# Side-chain changes in a minibinder against a carboxypeptidase regulatory-like domain-containing protein

The target was a carboxypeptidase regulatory-like domain-containing protein from Gammaproteobacteria.

Target sequence: MSISTKVAYLLMTALTLSACVPYPHSVTRNPAIEGRVLSAETGQAVADARIELDISSDESWRYETRSDAEGRFAFAEHRDYRLYALLADGPQCWTTLSISAPGYHARRCMWTSTYWCSSEPMKLPRLTLQPEYIGSPEEETPDNLWRCIESAKEQAH

Starting binder: HHHRTRKENDEIYKKYQELMEKDKALRFLLKIAIPILLHHINQLILAYILEGNPSPETVIKYITKIIIDIGIIAYLIKKIKEYLQEVEALKQ

Structure prediction before any mutation:
Amino acid sequence: MSISTKVAYLLMTALTLSACVPYPHSVTRNPAIEGRVLSAETGQAVADARIELDISSDESWRYETRSDAEGRFAFAEHRDYRLYALLADGPQCWTTLSISAPGYHARRCMWTSTYWCSSEPMKLPRLTLQPEYIGSPEEETPDNLWRCIESAKEQAH
Amino acid sequence: HHHRTRKENDEIYKKYQELMEKDKALRFLLKIAIPILLHHINQLILAYILEGNPSPETVIKYITKIIIDIGIIAYLIKKIKEYLQEVEALKQ
């Protein structure tokens, strides 16, 4: 193999590697999240509620926690550590928070980011669950599946 | 506020999940397509560097590949935008 050909392969390799840069870094899976779960009817805390966090970006992750006796729950921030970066990489991030407890209708909150998952810590508003009984409204989630965060803003004002 | 039944919310959530999976697949294809485009650009640059004055046939070959790659990437971006618009409609 000629010297020119060896130089060509080295240059081609170096130029191709520019699209895949060896660069140790991290991306966010989920920010730190905290919130509180209450009964919509009584205002009392819902203990031992199951809270699931589903993150869908370029990969998918799932975390679960339980509410405490005061209805509080938290997720620690999770990061995904990577050794390489791709130029022009920028996945959308879709996050779902699902809350369920025996005797209550399940509730879901969703939010999106168009470019990687946000790392900004989230303090969610009080999240209410509707009791499951004959005559309870089937539709006692907010009329917008995305508005768990917006409801907090309205409550704060 | 619009009042929705649990069944209506479940159908919206299912549709949302379908859109998420399609969007994820399209972005995965972009993640493959962009390095391919860059590789073809690199091949054109290398041909010029190594030959000094590459033949018109060689130049046309790689330019054609680059144009095709750009078309594929533009199509993927268009489809992603369409799915995002459909998601915004579901938020209504």

All structures and binding outcomes here were predicted by computer, and none was measured.

## Variant 1: L46M and Y83V

Binder Leu46, in helix 1, lay against target Met12, while binder Tyr83, in helix 2, had no steady partner. The pair was computed to bind far more tightly than the start and became the template for further changes.

Met46 met target Tyr9, and Val83 grazed target Trp94. Binder Tyr16 gained hydrogen bonds to the target backbone at Thr95 and Trp111, and binder Asp23 gained one to Trp94. Removing the bulky ring may have let this patch settle, though neither change was tested alone.

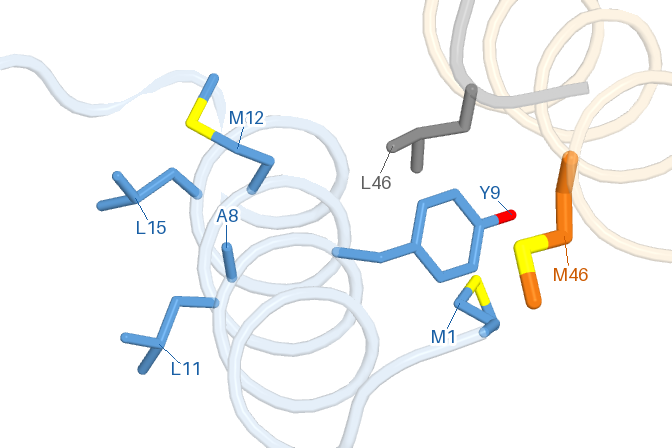
L46M near target Tyr9 and Met12, with the old side chain gray, the new one orange and target residues blue. The close-ups each come from a single predicted structure, whose polar contacts are dashed; only those that persist from model to model count as bonds in the text.

## Variant 2: Y13F and Y16L

In binder helix 1, Tyr13 touched target Thr96, Arg108 and Met110. Tyr16, besides its hydrogen bonds, touched target Trp94, Met110, Thr112 and Trp146. This variant was one to drop, predicted to bind far worse.

Phe13 touched target Arg108 and Leu145, Leu16 kept only Met110, and binder Leu19 and Asp23 lost target Trp94. The smaller side chains probably covered these target strands less well.

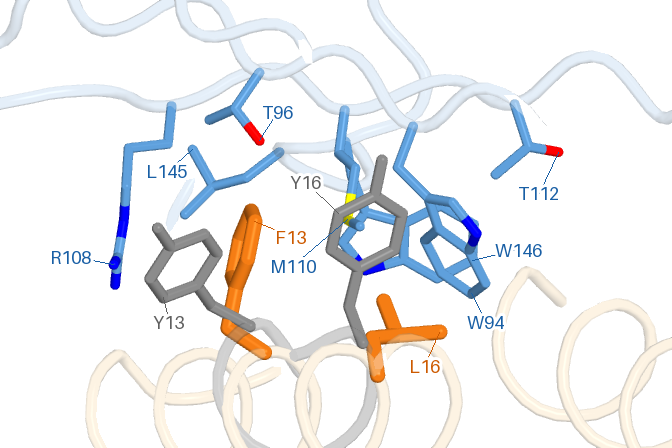
Y13F and Y16L beside target Trp94, Arg108 and Met110.

## Variant 3: M20L and N42S

Along binder helix 1, Met20 rested on target Trp94 and Asn42 hydrogen-bonded to target Thr13. With these changes, the binder's predicted hold loosened greatly.

Leu20 kept Trp94 and added target Ser56, while Ser42 traded Thr13 for target Leu15. Serine may have been too short for the hydrogen bond, or branched leucine a poorer fit than flexible methionine.

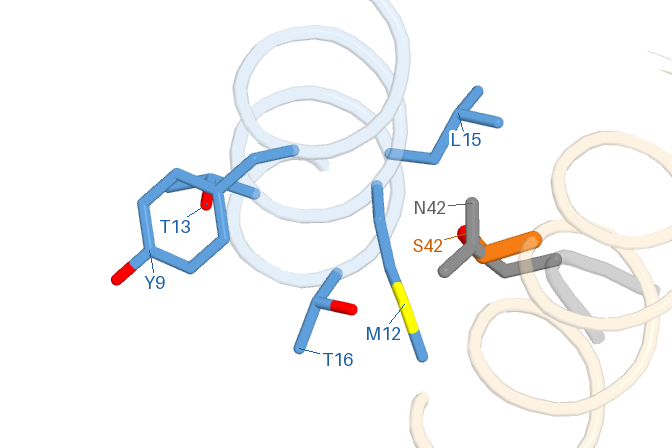
N42S near target Thr13 and Leu15.

## Variant 4: Y13M and L90S

Binder Tyr13 lay across target Thr96, Arg108 and Met110, and Leu90, in binder helix 2, brushed target Trp146. Predicted affinity declined sharply.

Met13 kept Arg108 and Met110 but lost Thr96, as phenylalanine had, and Ser90 made no steady contact. Tyrosine's reach may have mattered, although serine, a poor helix former, could also have contributed.

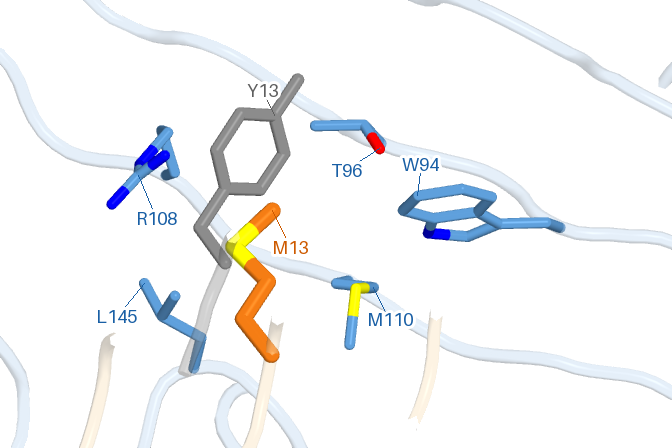
Y13M beside target Thr96, Arg108 and Met110.

## Variant 5: Y16F and K31R

Binder Tyr16 hydrogen-bonded to the target backbone, and Lys31, farther along helix 1, touched target Leu86. Modelled affinity stood far below the template's.

Phe16 lost both hydrogen bonds and target Thr112, and binder Asp23 left target Trp94. Arg31 kept Leu86 and formed a salt bridge with target Asp89. That bridge apparently could not offset the disturbed Trp94 patch, but the result did not show which change was responsible.

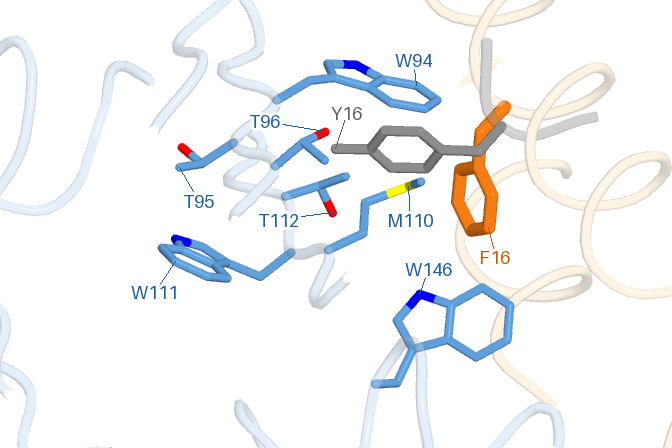
Y16F among target Trp94, Thr95, Trp111 and Thr112.

## Variant 6: H1F and K24T

His1, in the binder's opening loop, had no steady partner, and Lys24, in helix 1, hydrogen-bonded to target Ser56. Against the template, predicted affinity came out far behind.

Phe1 found no partner either, and Thr24 only skimmed Ser56. Threonine was probably too short to replace lysine's hydrogen bond.

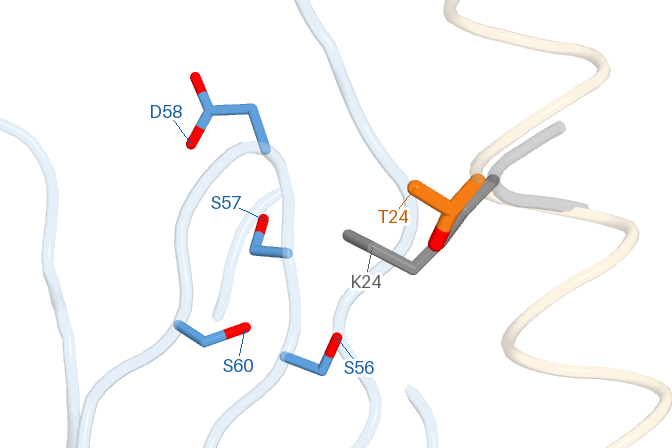
K24T near target Ser56 and Ser57.

## Variant 7: V87F and K91W

In binder helix 2, Val87 touched target Trp94, while Lys91 hydrogen-bonded to target Thr112 and leaned on Trp146. The computed result was weaker binding.

Phe87 touched target Trp94 and Thr112, and Trp91 reached target Met110, Arg147 and Ile149. Salt bridges formed elsewhere, but binder Asp10 lost its bridge to target Arg108, and binder Tyr16 its bond to target Trp111. The large rings may have pushed helix 1 out of position.

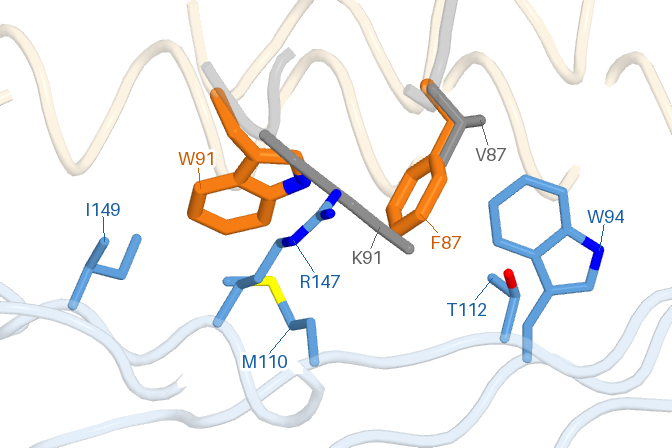
V87F and K91W near target Trp94, Met110 and Arg147, with the old binder laid onto the new pose.

## Variant 8: Y16F and I34V

Binder Tyr16 bonded to target Thr95 and Trp111, and Ile34, also in helix 1, just reached target Ala88. The prediction was about no gain, no loss, so the template stayed.

Phe16 lost the hydrogen bonds but kept all its packing partners, including target Thr112, and Val34 sat more firmly on Ala88. Either the ring mattered more than the hydroxyl, or valine compensated. This suggested that the missing hydroxyl alone might not explain variant 5.

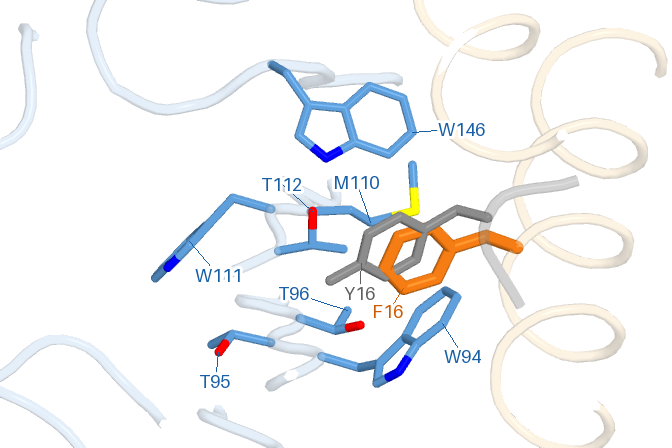
Y16F beside target Trp94, Met110, Thr112 and Trp146.

## Variant 9: R6Q and K24S

In binder helix 1, Arg6 rested against target His105 and Lys24 bonded to target Ser56. With both replaced, the modelled grip loosened.

Gln6 moved to target Pro137, and Ser24 had no steady contact. Both changes shortened a positively charged side chain near acidic target loops, so lost reach or charge was a plausible cause.

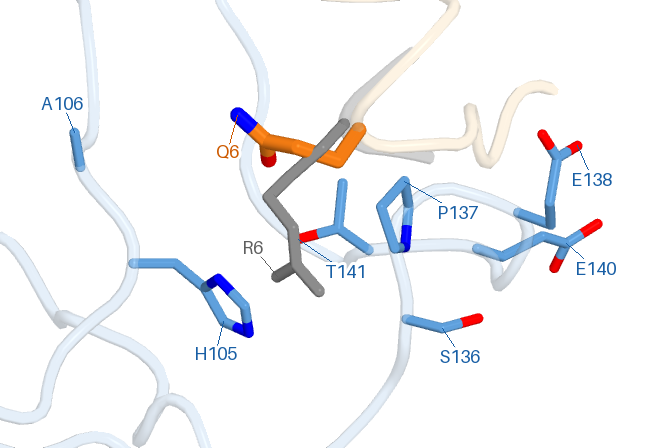
R6Q near target His105 and Pro137.

## Variant 10: H39Q and V83G

His39, in binder helix 1, touched target Leu17, and binder Val83 grazed target Trp94. Expected affinity fell steeply.

Gln39 touched target Thr13 and hydrogen-bonded to Thr16, but Gly83 had no steady partner, and binder Tyr16 lost both bonds to the target backbone. Glycine may have destabilized helix 2 and its support of that patch.

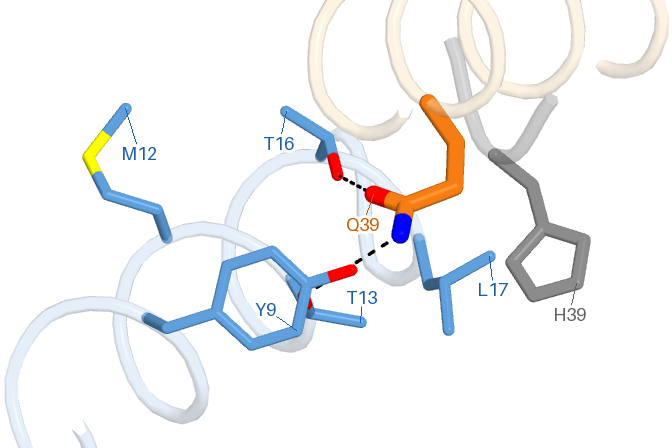
H39Q near target Thr13, Thr16 and Leu17.

## Variant 11: N9R and L30A

In binder helix 1, Asn9 touched target Leu145, while Leu30 had no steady target contact. Predicted affinity stood below that of the template.

Arg9 kept Leu145 and added a salt bridge and a backbone hydrogen bond with target Glu138. Ala30 stayed out of contact, and binder Arg6 lost target His105. These contacts did not readily explain the decline.

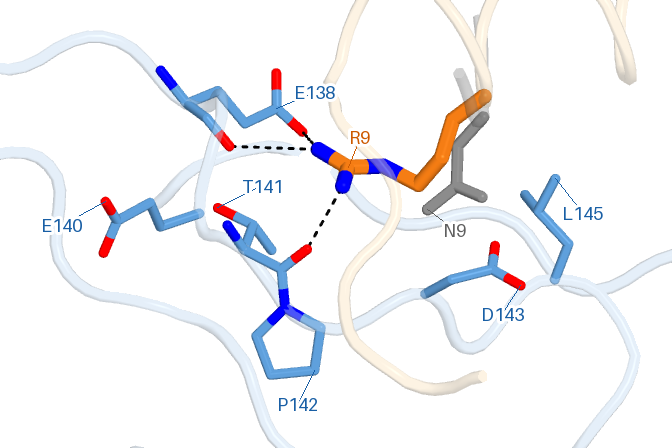
N9R beside target Glu138 and Leu145.

## Variant 12: R6Q and N9W

Binder Arg6 and Asn9 touched target His105 and Leu145, respectively. In computed affinity, this variant finished far behind the template.

Gln6 only brushed target Ala106 and Glu139. Trp9 hydrogen-bonded to target Thr141 and lay along that loop from Pro142 to Leu145, but binder Tyr16 lost its bond to target Thr95. Accommodating the indole may have compromised the fit elsewhere.

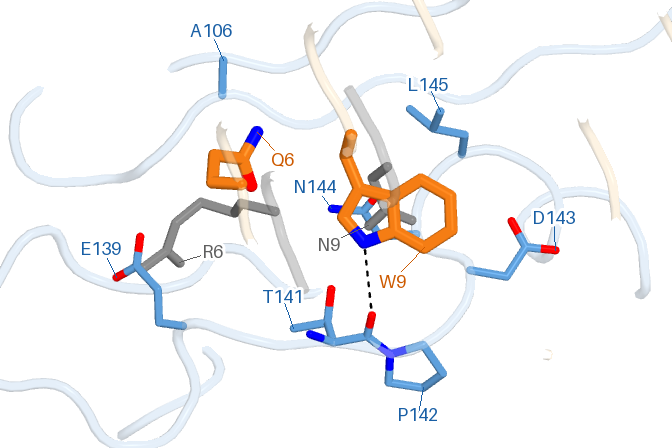
R6Q and N9W near target Ala106, Thr141 and Leu145.

## Variant 13: I34V and K91M

Binder Ile34 lightly touched target Ala88, and binder Lys91 engaged target Thr112 and Trp146. This was a keeper, predicted to bind better, and it became the template.

Val34 settled against Ala88, and Met91 exchanged lysine's contacts for target Met110. Since I34V had also appeared in an even result, the methionine's nonpolar packing was a plausible source of the gain, though neither change was isolated.

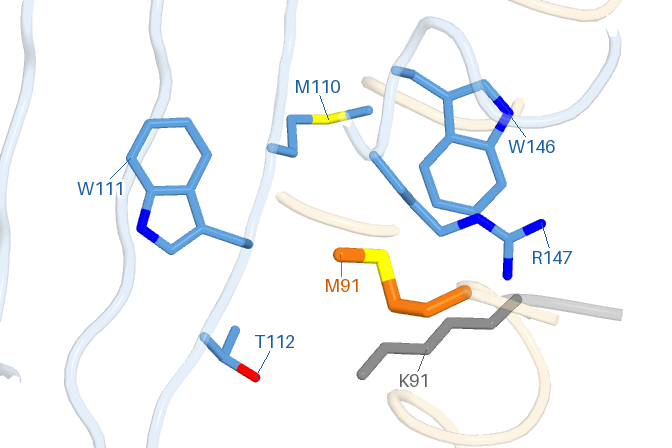
K91M near target Met110, Thr112 and Trp146.

## Variant 14: I12V and D23L

In binder helix 1, Ile12 grazed target Met110, while Asp23 lay against target Trp94 and hydrogen-bonded to it. Binding was computed to be far weaker than the new template's.

The binder could not be placed reliably, leaving no new contacts to interpret. Leucine's side chain cannot accept a hydrogen bond from the indole, which made D23L the likelier cause.

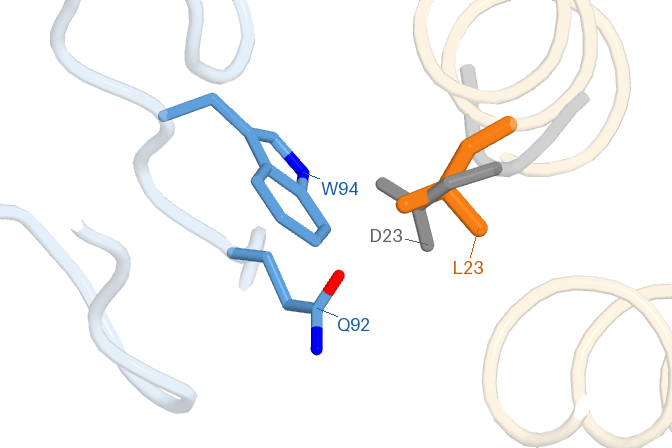
D23L near target Gln92 and Trp94.

## Variant 15: H3R and D23L

His3, in the binder's opening loop, touched target Glu140 and Thr141 and hydrogen-bonded to the latter's backbone. Binder Asp23 held target Trp94. This variant was dropped, with far worse predicted binding.

Again no trustworthy pose emerged. The shared D23L was the natural suspect, although a cost from Arg3 could not be excluded.

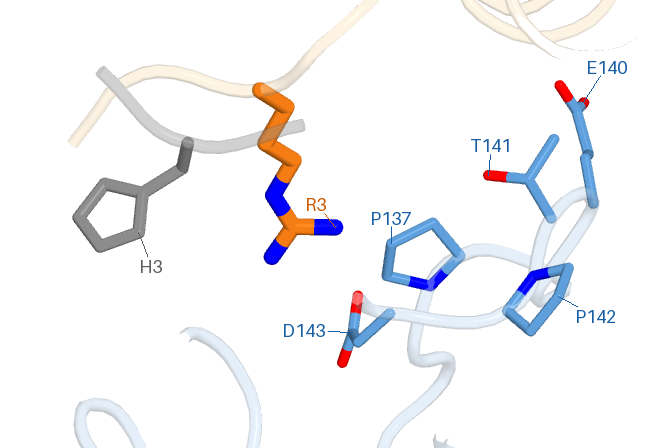
H3R near target Glu140 and Thr141.

## The final design and what the target wanted

The best design was variant 13, carrying I34V, L46M, Y83V and K91M. It was predicted to bind far better than the start, with a confidently modelled interface.

Final binder: HHHRTRKENDEIYKKYQELMEKDKALRFLLKIAVPILLHHINQLIMAYILEGNPSPETVIKYITKIIIDIGIIAYLIKKIKEVLQEVEALMQ

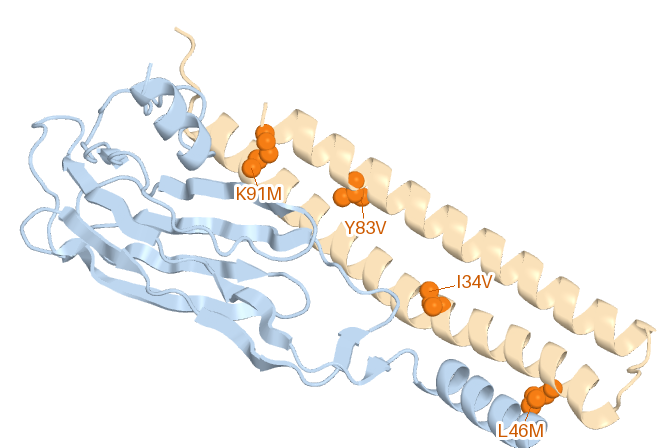
The final complex, with the target pale blue, the binder pale orange and side chains differing from the start as orange spheres.

The predictions favored close coverage of the target strands around Trp94 and Met110. On the binder, that meant tyrosine at 13, an aromatic ring at 16 and a hydrogen-bond acceptor at 23, surrounded by moderately sized nonpolar residues: Leu19, Met20, Val87 and Met91. Farther out, they favored long, basic Arg6 and Lys24 against target His105 and Ser56, and nonpolar Val34 and Met46 against target Ala88 and Tyr9.

They disfavored variants with leucine at binder position 16 or 23, short side chains at 24, glycine at 83, or large rings at both 87 and 91. Extra contacts from position 9 brought no predicted gain. Because every change came paired with another, each of these single-position preferences remained an inference.